Mutational analysis of a nanobody designed against a cyclic-phosphate processing Receiver domain-containing protein

Target sequence: MKVFLDDERATPEGWVRTYWPEEVIALLENGQVTELSLDHDLGDDAHGTGYTVLLWLEEQVATRGFVPPLLKVHSANSSARVKMEAAIASIARLAGRMG

Starting nanobody (VHH) sequence: EVQLVESGGGVVQPGGSLRLSCAASGFTISDYRMYWYRQAAGIERELIASILENGLTIYVDSVKGRFTISRDNSENTMYLQMNSLRAEDTGLYYCAALGLSGGRKKEYWGQGTLVTVSS

A model of the two together, with the target as the first chain:
């Protein structure tokens, strides 16, 4: 499944909407996620951001050999995009060690 | 008036079962993302299960195989069947609904129903 994390934008056709990081993480643990597109700002930073998901993924790839989905960022927040794209690159390097 | 009302909580022994209900009024549950969350004392609320608008179900690993989320659209009610209960399942169980209306996130929560797993 293709998963879209956003609290405002219309969900692209064929994608499954999620509102919060914990929904995305539960879907990832089900093992059916093939692509993941992340916004950063979800309307309540204390509840988490799109970066929360990437930190979780990085840890799971590093510690359990979790196979990450194809990762994309669709945030308009330029500083957030930089750190999220860096996290995606880190996840790719970690996943490359596994295979 | 939008309301979510949980019921079915109680005291049960380890290994026992409970069925929680979440009756919704003021909106149609099949139009919303529906969730069960739980909160143990001193801990933040945690997602345990969700049922998507299309009927797909999602579970966190700690309840997978033991809990079943479902809904009855004719009764506008969501359920959580909890089997093989453990002491760690003790907490206040909330249902929640999220959707977009007019481009804005609408979020509704029930008041919770208490589940105590104790010998």
């Amino acid at each position: 499944m293709k998963v879209f994390l956003d609290d405002e934008r219309a969900t692209p056709e064929g994608w499954v909407r999620t509102y919060w990081p914990e929904e995305v993480i539960a879907l990832l643990e089900n093992g059916q996620v093939t692509e993941l597109s992340l916004d950063h700002d979800l309307g309540d930073d204390a509840h988490g951001t799109g970066y929360t998901v990437l930190l979780w993924l990085e840890e799971q790839v590093a510690t359990r050999g979790f196979v990450p989905p194809l990762l994309k960022v669709h945030s308009a927040n330029s500083s957030a995009r930089v750190k999220m794209e860096a996290a995606i690159a880190s996840i790719a390097r970690l996943a490359g060690r596994m295979g | 008036e939008v309301q979510l009302v949980e019921s079915g909580g109680g005291v049960v022994q380890p290994g026992g079962s409970l069925r929680l209900s979440c009756a919704a009024s003021g909106f149609t549950i099949s139009d919303y993302r529906m969730y069960w969350y739980r909160q143990a004392a001193g801990i933040e609320r945690e997602l345990i299960a969700s049922i998507l608008e299309n009927g797909l179900t999602i579970y966190v690993d700690s309840v997978k195989g033991r809990f079943t989320i479902s809904r009855d659209n004719s009764e506008n009610t969501m359920y959580l069947q909890m089997n093989s209960l453990r002491a760690e399942d003790t907490g206040l169980y909330y249902c929640a609904a999220l959707g977009l209306s007019g481009g804005r996130k609408k979020e509704y929560w029930g008041q919770g129903t208490l589940v105590t797993v104790s010998s």

The site on this Receiver domain-containing protein comprised a strand (V16 to T18), a loop bearing the aromatic Y19 and W20, a helix with acidic (E22, E23) and nonpolar (A26, L27) residues, and an acidic loop (D7, E8). In the starting design, binder CDR1 met the strand, Y19 and E23, CDR2 and the framework lay against the helix, and CDR3 reached across Y19 to D7. Numbering is sequential along each chain and follows no antibody scheme. All structures and binding effects, however plausible, were computed rather than measured.

1. The first mutant combined R33K in CDR1 with K105V in CDR3. R33 had formed a salt bridge with target E23, hydrogen-bonded to the R17 backbone and rested on Y19; K105 had touched target D7 and Y19 and hydrogen-bonded to the L42 backbone. The starting design was predicted to remain by far the better binder. The mutant could not be placed reliably on the target, and the two effects could not be separated.

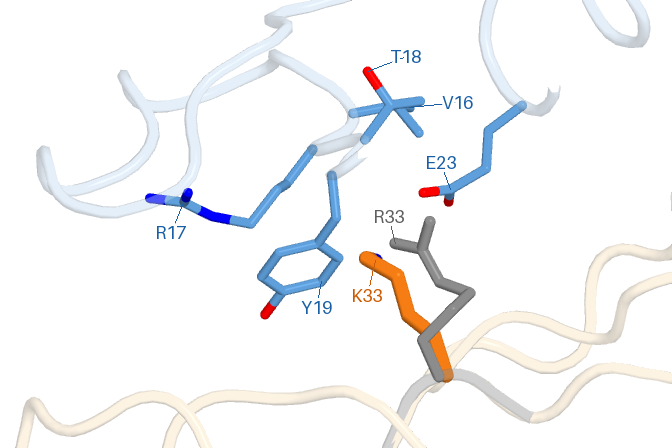
R33K laid onto the earlier design's pose, with the old side chain in gray, the new one in orange and target V16, R17, T18, Y19 and E23 in blue. Throughout, dashed lines are the polar contacts of just the one model drawn; only those that persist from model to model count as bonds in the text.

2. T57V replaced a hydroxyl with a methyl at a CDR2 position without steady target contact. Under this mutation, the predicted interface became weaker. No dependable binding geometry emerged, and the contacts did not explain the loss.

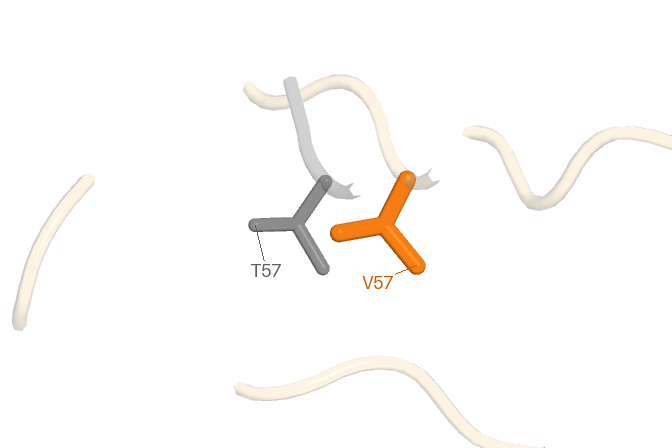
T57V, with no target residue near enough to be drawn.

3. I58T changed a CDR2 residue that lay against A26 and L27 of the target helix. The predicted effect was much weaker binding. The mutant's placement was uncertain, but a smaller, more polar threonine would presumably cover this nonpolar patch poorly.

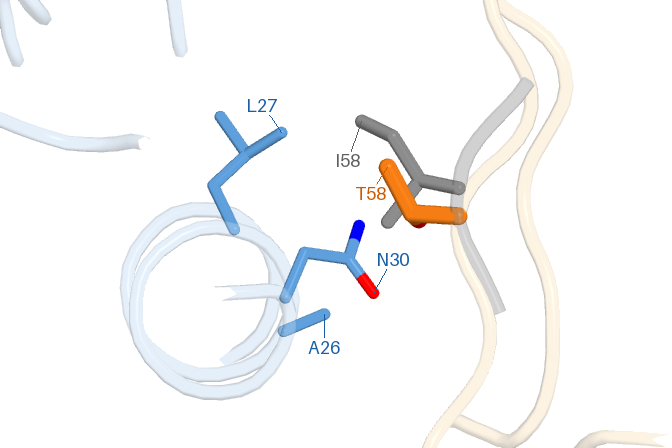
I58T with target A26, L27 and N30.

4. L98M and L100I were made together in CDR3, where L98 had touched target Y19 and L100 had touched R17 and Y19. The mutant was predicted to bind more strongly and became the best design so far. M98 reached both Y19 and W20, while I100 lay against E8 and Y19. Flexible methionine may have fitted the aromatic pair better, although neither mutation could be credited alone.

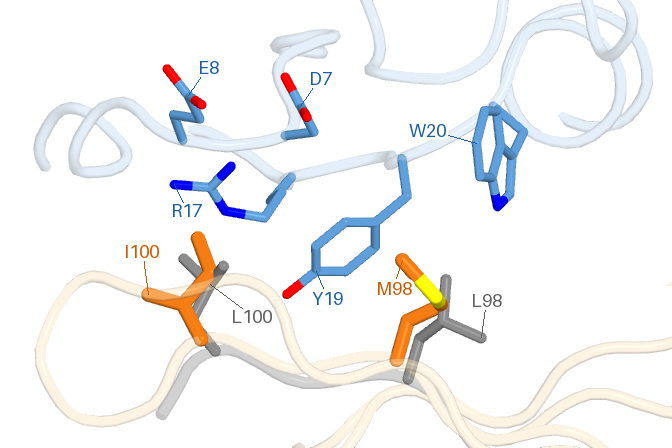
L98M and L100I with target D7, E8, R17, Y19 and W20.

5. L52F enlarged a CDR2 residue that only grazed target V16. Computed target engagement improved, and the mutation was carried forward. F52 packed against V16 and L27, suggesting that its ring bridged the nonpolar surfaces of the target strand and helix.

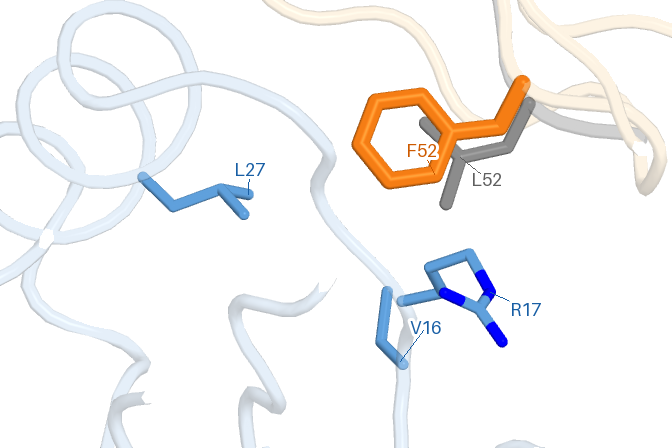
L52F with target V16, R17 and L27.

6. M98F was paired with I100K. M98 had contacted target Y19 and W20, whereas I100 by now only brushed D7, E8, R17 and Y19. With both mutations, predicted binding ranked far below the best design so far. F98 kept only Y19, and K100 formed a salt bridge with E8 and a hydrogen bond to its backbone. Binder K105 also paired with target E8, while binder Y37 lost its packing against E22. The new charge pairs apparently did not offset the other changes.

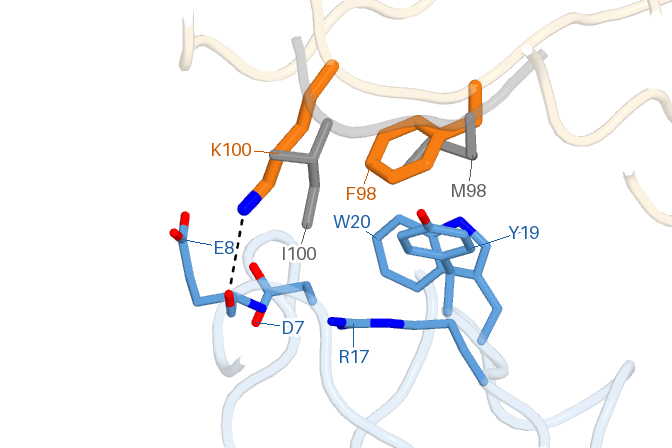
M98F and I100K with target D7, E8, R17, Y19 and W20.

7. M98I put a branched side chain in place of the methionine lying on target Y19 and W20. The best design so far was predicted to remain the better binder. I98 touched both rings and binder I58 gained contact with target A26, but framework Y37 lost its hydrogen bond and packing with target E22. Branching may have altered how the binder sat.

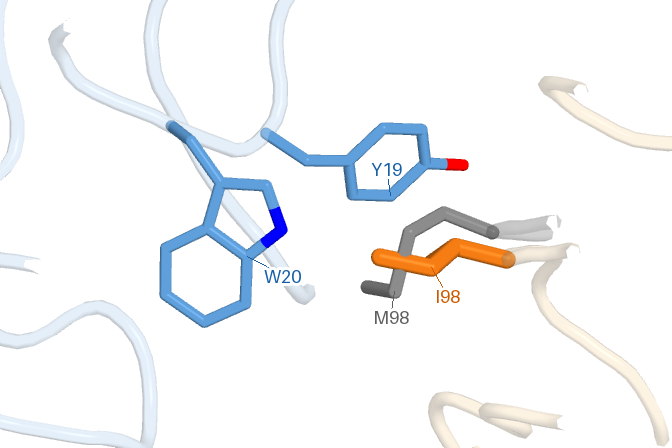
M98I with target Y19 and W20.

8. L56V shortened a CDR2 residue in marginal contact with target M1. Under this mutation, the modelled interface became weaker. V56 had no persistent target contact, though losing so faint an interaction hardly explained the result.

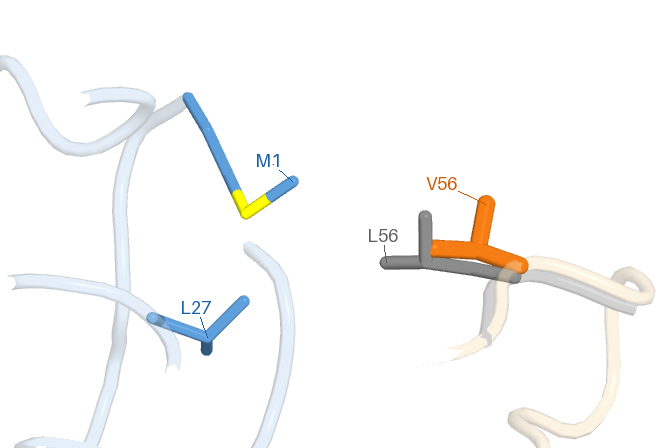
L56V with target M1 and L27.

9. K105I replaced a lysine that at this stage packed against target D7 and formed a salt bridge with it. The expected effect was much weaker binding. The complex could not be modelled with confidence, but loss of a positive charge beside the acidic loop was a plausible cause.

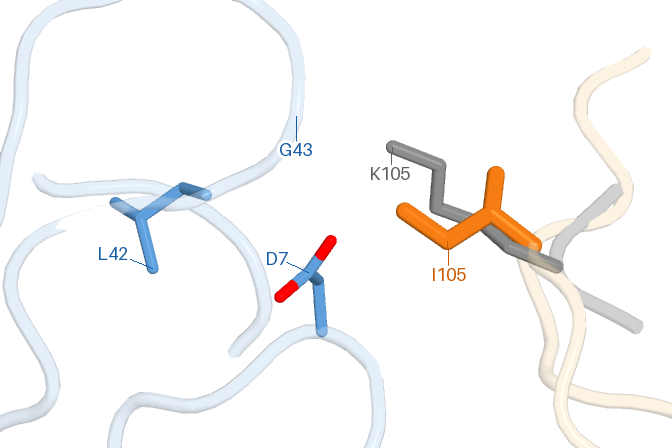
K105I with target D7, L42 and G43.

10. R33H was combined with I100A. R33 had engaged target R17, Y19 and E23, and I100 had lightly touched D7, E8, R17 and Y19. The mutant was predicted to bind less strongly. H33 rested on R17 and Y19 without the salt bridge or backbone hydrogen bond, and A100 only grazed Y19. The missing polar contacts may have mattered, but neither mutation was isolated.

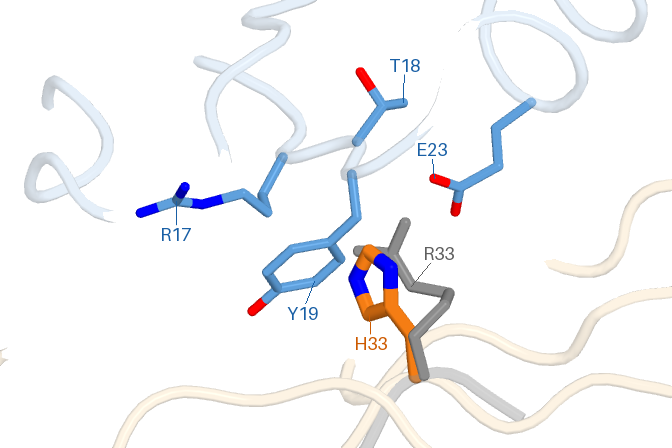
R33H with target R17, T18, Y19 and E23.

11. F52H exchanged the ring spanning target V16 and L27 for an imidazole. Predicted target engagement was reduced relative to the best design so far. H52 made only glancing contact with V16 and R17, and this smaller, polar ring probably suited the hydrophobic patch less well.

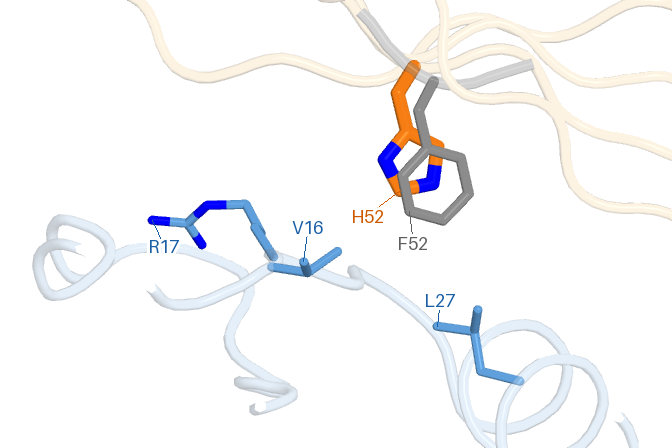
F52H with target V16, R17 and L27.

12. F52I replaced the same ring, against target V16 and L27, with a branched aliphatic side chain. With this mutation, predicted binding ranked far below the best design so far. No reliable placement was found. Together with the leucine and histidine results, this suggested that the position needed a broad, flat shape as well as hydrophobicity.

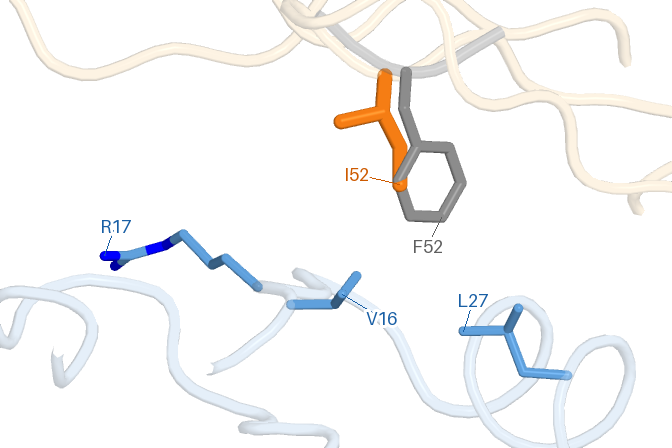
F52I with target V16, R17 and L27.

13. R33E and E53G were introduced together. R33 had contacted target R17, Y19 and E23, while E53 in CDR2 had scarcely reached Y19. The best design so far was predicted to remain much the better binder. E33 still touched Y19 but brought a negative charge close to target E23, G53 made no stable contact, and binder K105 lost its salt bridge with D7. Repulsion probably contributed, although the glycine's share was unknown.

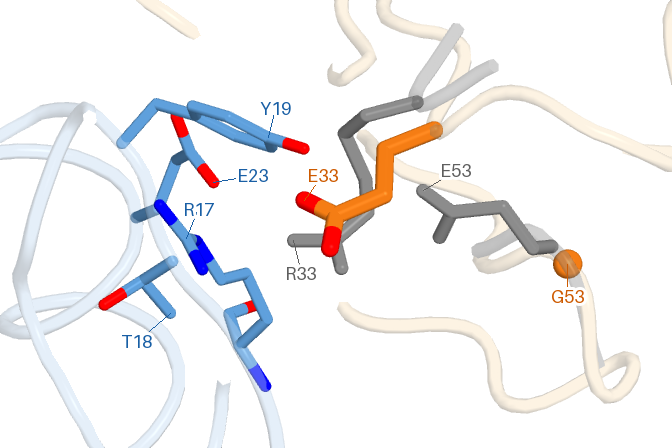
R33E and E53G with target R17, T18, Y19 and E23.

14. R33Y was combined with the reversion F52L. R33 had bridged target R17, Y19 and E23, and F52 had covered V16 and L27. Under these mutations, the predicted interface became weaker. Y33 kept the hydrogen bond to the R17 backbone and lay on R17 and Y19, but formed no salt bridge; L52 only skimmed E23 and L27. Given mutant 5, the reversion alone could have accounted for a decline.

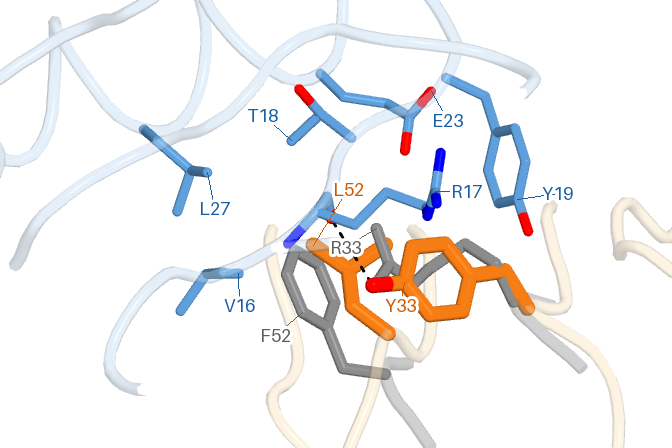
R33Y and F52L with target V16, R17, T18, Y19, E23 and L27.

15. R33K was next made alone, preserving the charge of the residue that contacted target R17, Y19 and E23. The computed effect was much weaker binding. K33 retained the salt bridge and backbone hydrogen bond but no longer packed against Y19. Charge thus seemed insufficient, perhaps because lysine lacks the flat guanidinium group that lets arginine lie against an aromatic ring.

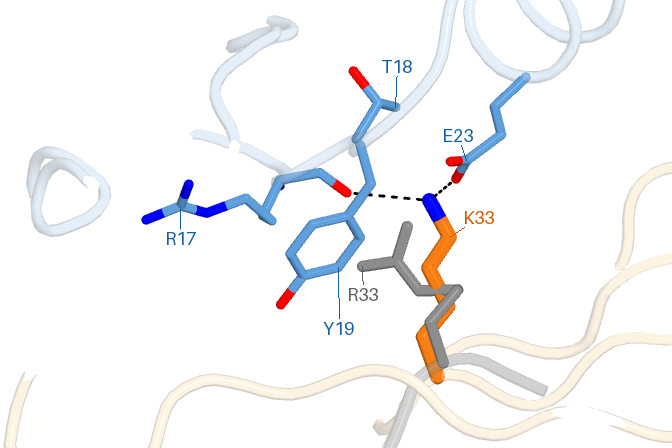
R33K with target R17, T18, Y19 and E23.

16. R33Q substituted a neutral amide for the same arginine at target R17, Y19 and E23. The mutant was predicted to bind less strongly. Q33 stayed against Y19 and hydrogen-bonded to E23, but lacked the salt bridge and the bond to the R17 backbone. The penalty was milder than with lysine, consistent with an important role for Y19 packing.

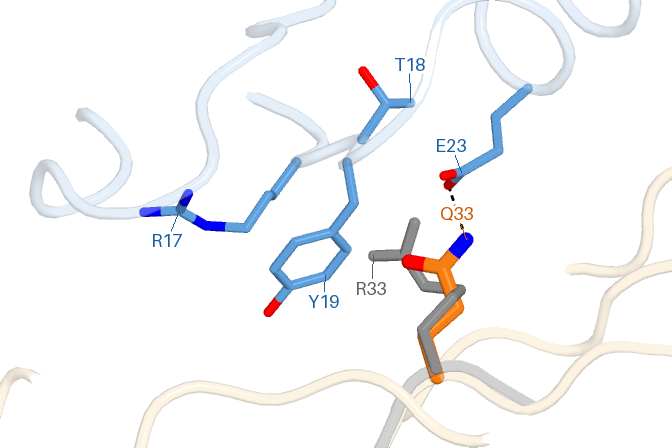
R33Q with target R17, T18, Y19 and E23.

17. G99R added a long, charged side chain at a CDR3 position that only brushed target Y19. Predicted target engagement improved, and the mutant became the best design so far. R99 itself still only brushed Y19. Elsewhere, binder Y37 left target E22 for H47, binder L47 and I58 gained contacts with W20 and A26, respectively, and binder K105 lost its packing against D7 but kept the salt bridge. The benefit may have been indirect, through a less flexible loop or general attraction to the acidic site.

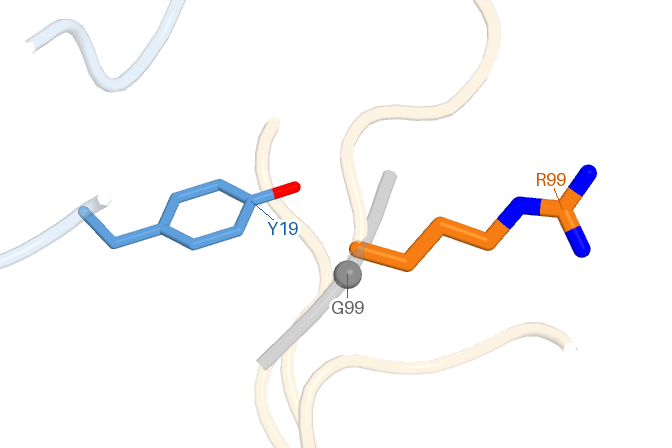
G99R with target Y19.

18. I58F enlarged the residue now lying against target E23, A26 and L27. With this mutation, predicted binding ranked far below the best design so far. The binding geometry was unresolved, but the ring may have been too bulky for this face of the helix.

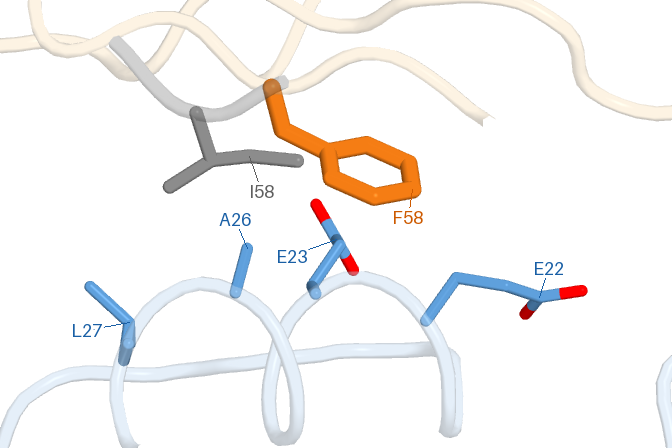
I58F with target E22, E23, A26 and L27.

19. I100K was made alone. I100 had by now packed against target D7, E8 and Y19, with a backbone hydrogen bond to Y19. The best design so far was predicted to remain far superior as a binder. K100 kept that bond, touched E8 and Y19 and hydrogen-bonded to the E8 backbone, but lay near the like charge of target R17. Binder Y35 and L47 also lost contact with target W20, and binder Y37 with H47. Repulsion from R17 may have unsettled the wider interface.

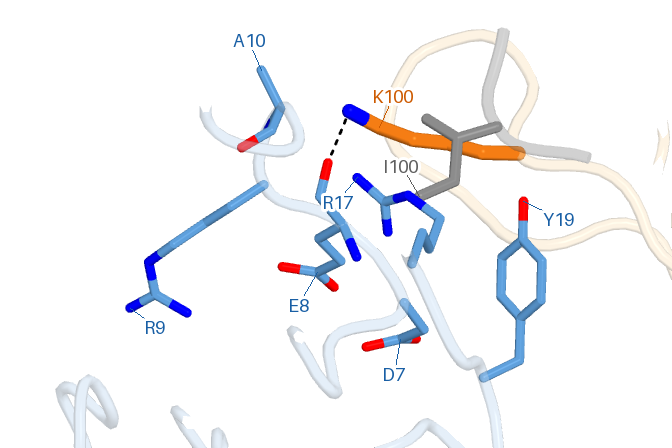
I100K with target D7, E8, R9, A10, R17 and Y19.

The best design overall was mutant 17, carrying L52F, L98M, G99R and L100I. It was predicted to bind far better than the starting design, and its interface was modelled with confidence.

Final sequence: EVQLVESGGGVVQPGGSLRLSCAASGFTISDYRMYWYRQAAGIERELIASIFENGLTIYVDSVKGRFTISRDNSENTMYLQMNSLRAEDTGLYYCAAMRISGGRKKEYWGQGTLVTVSS

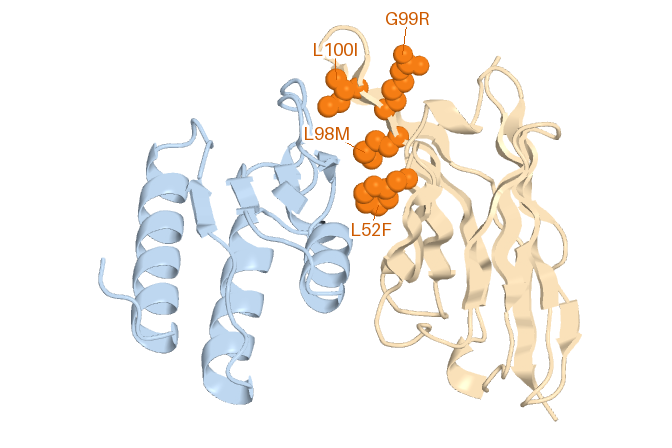
The final complex, with the target in pale blue, the binder in pale orange and side chains differing from the start as orange spheres.

Overall, the predictions favored a binder that surrounded target Y19 and W20 while satisfying the nearby acids. Arginine at binder position 33 combined Y19 packing, an E23 salt bridge and a hydrogen bond to the R17 backbone. In CDR3, the favored combination was flexible methionine at 98 over the aromatic pair, arginine at 99, nonpolar isoleucine at 100 and lysine at 105 opposite target D7. In CDR2, phenylalanine at 52 and medium-sized, nonpolar isoleucine at 58 covered target V16, A26 and L27. Binder Y35, Y37, L47 and V60 added contacts but were not varied.

The predictions disfavored replacing binder R33, even with lysine, removing the charge at 105, or placing lysine at 100 near target R17. They also argued against polar or aliphatic residues at 52, polar or bulky ones at 58, isoleucine at 98, and valine at 56 or 57.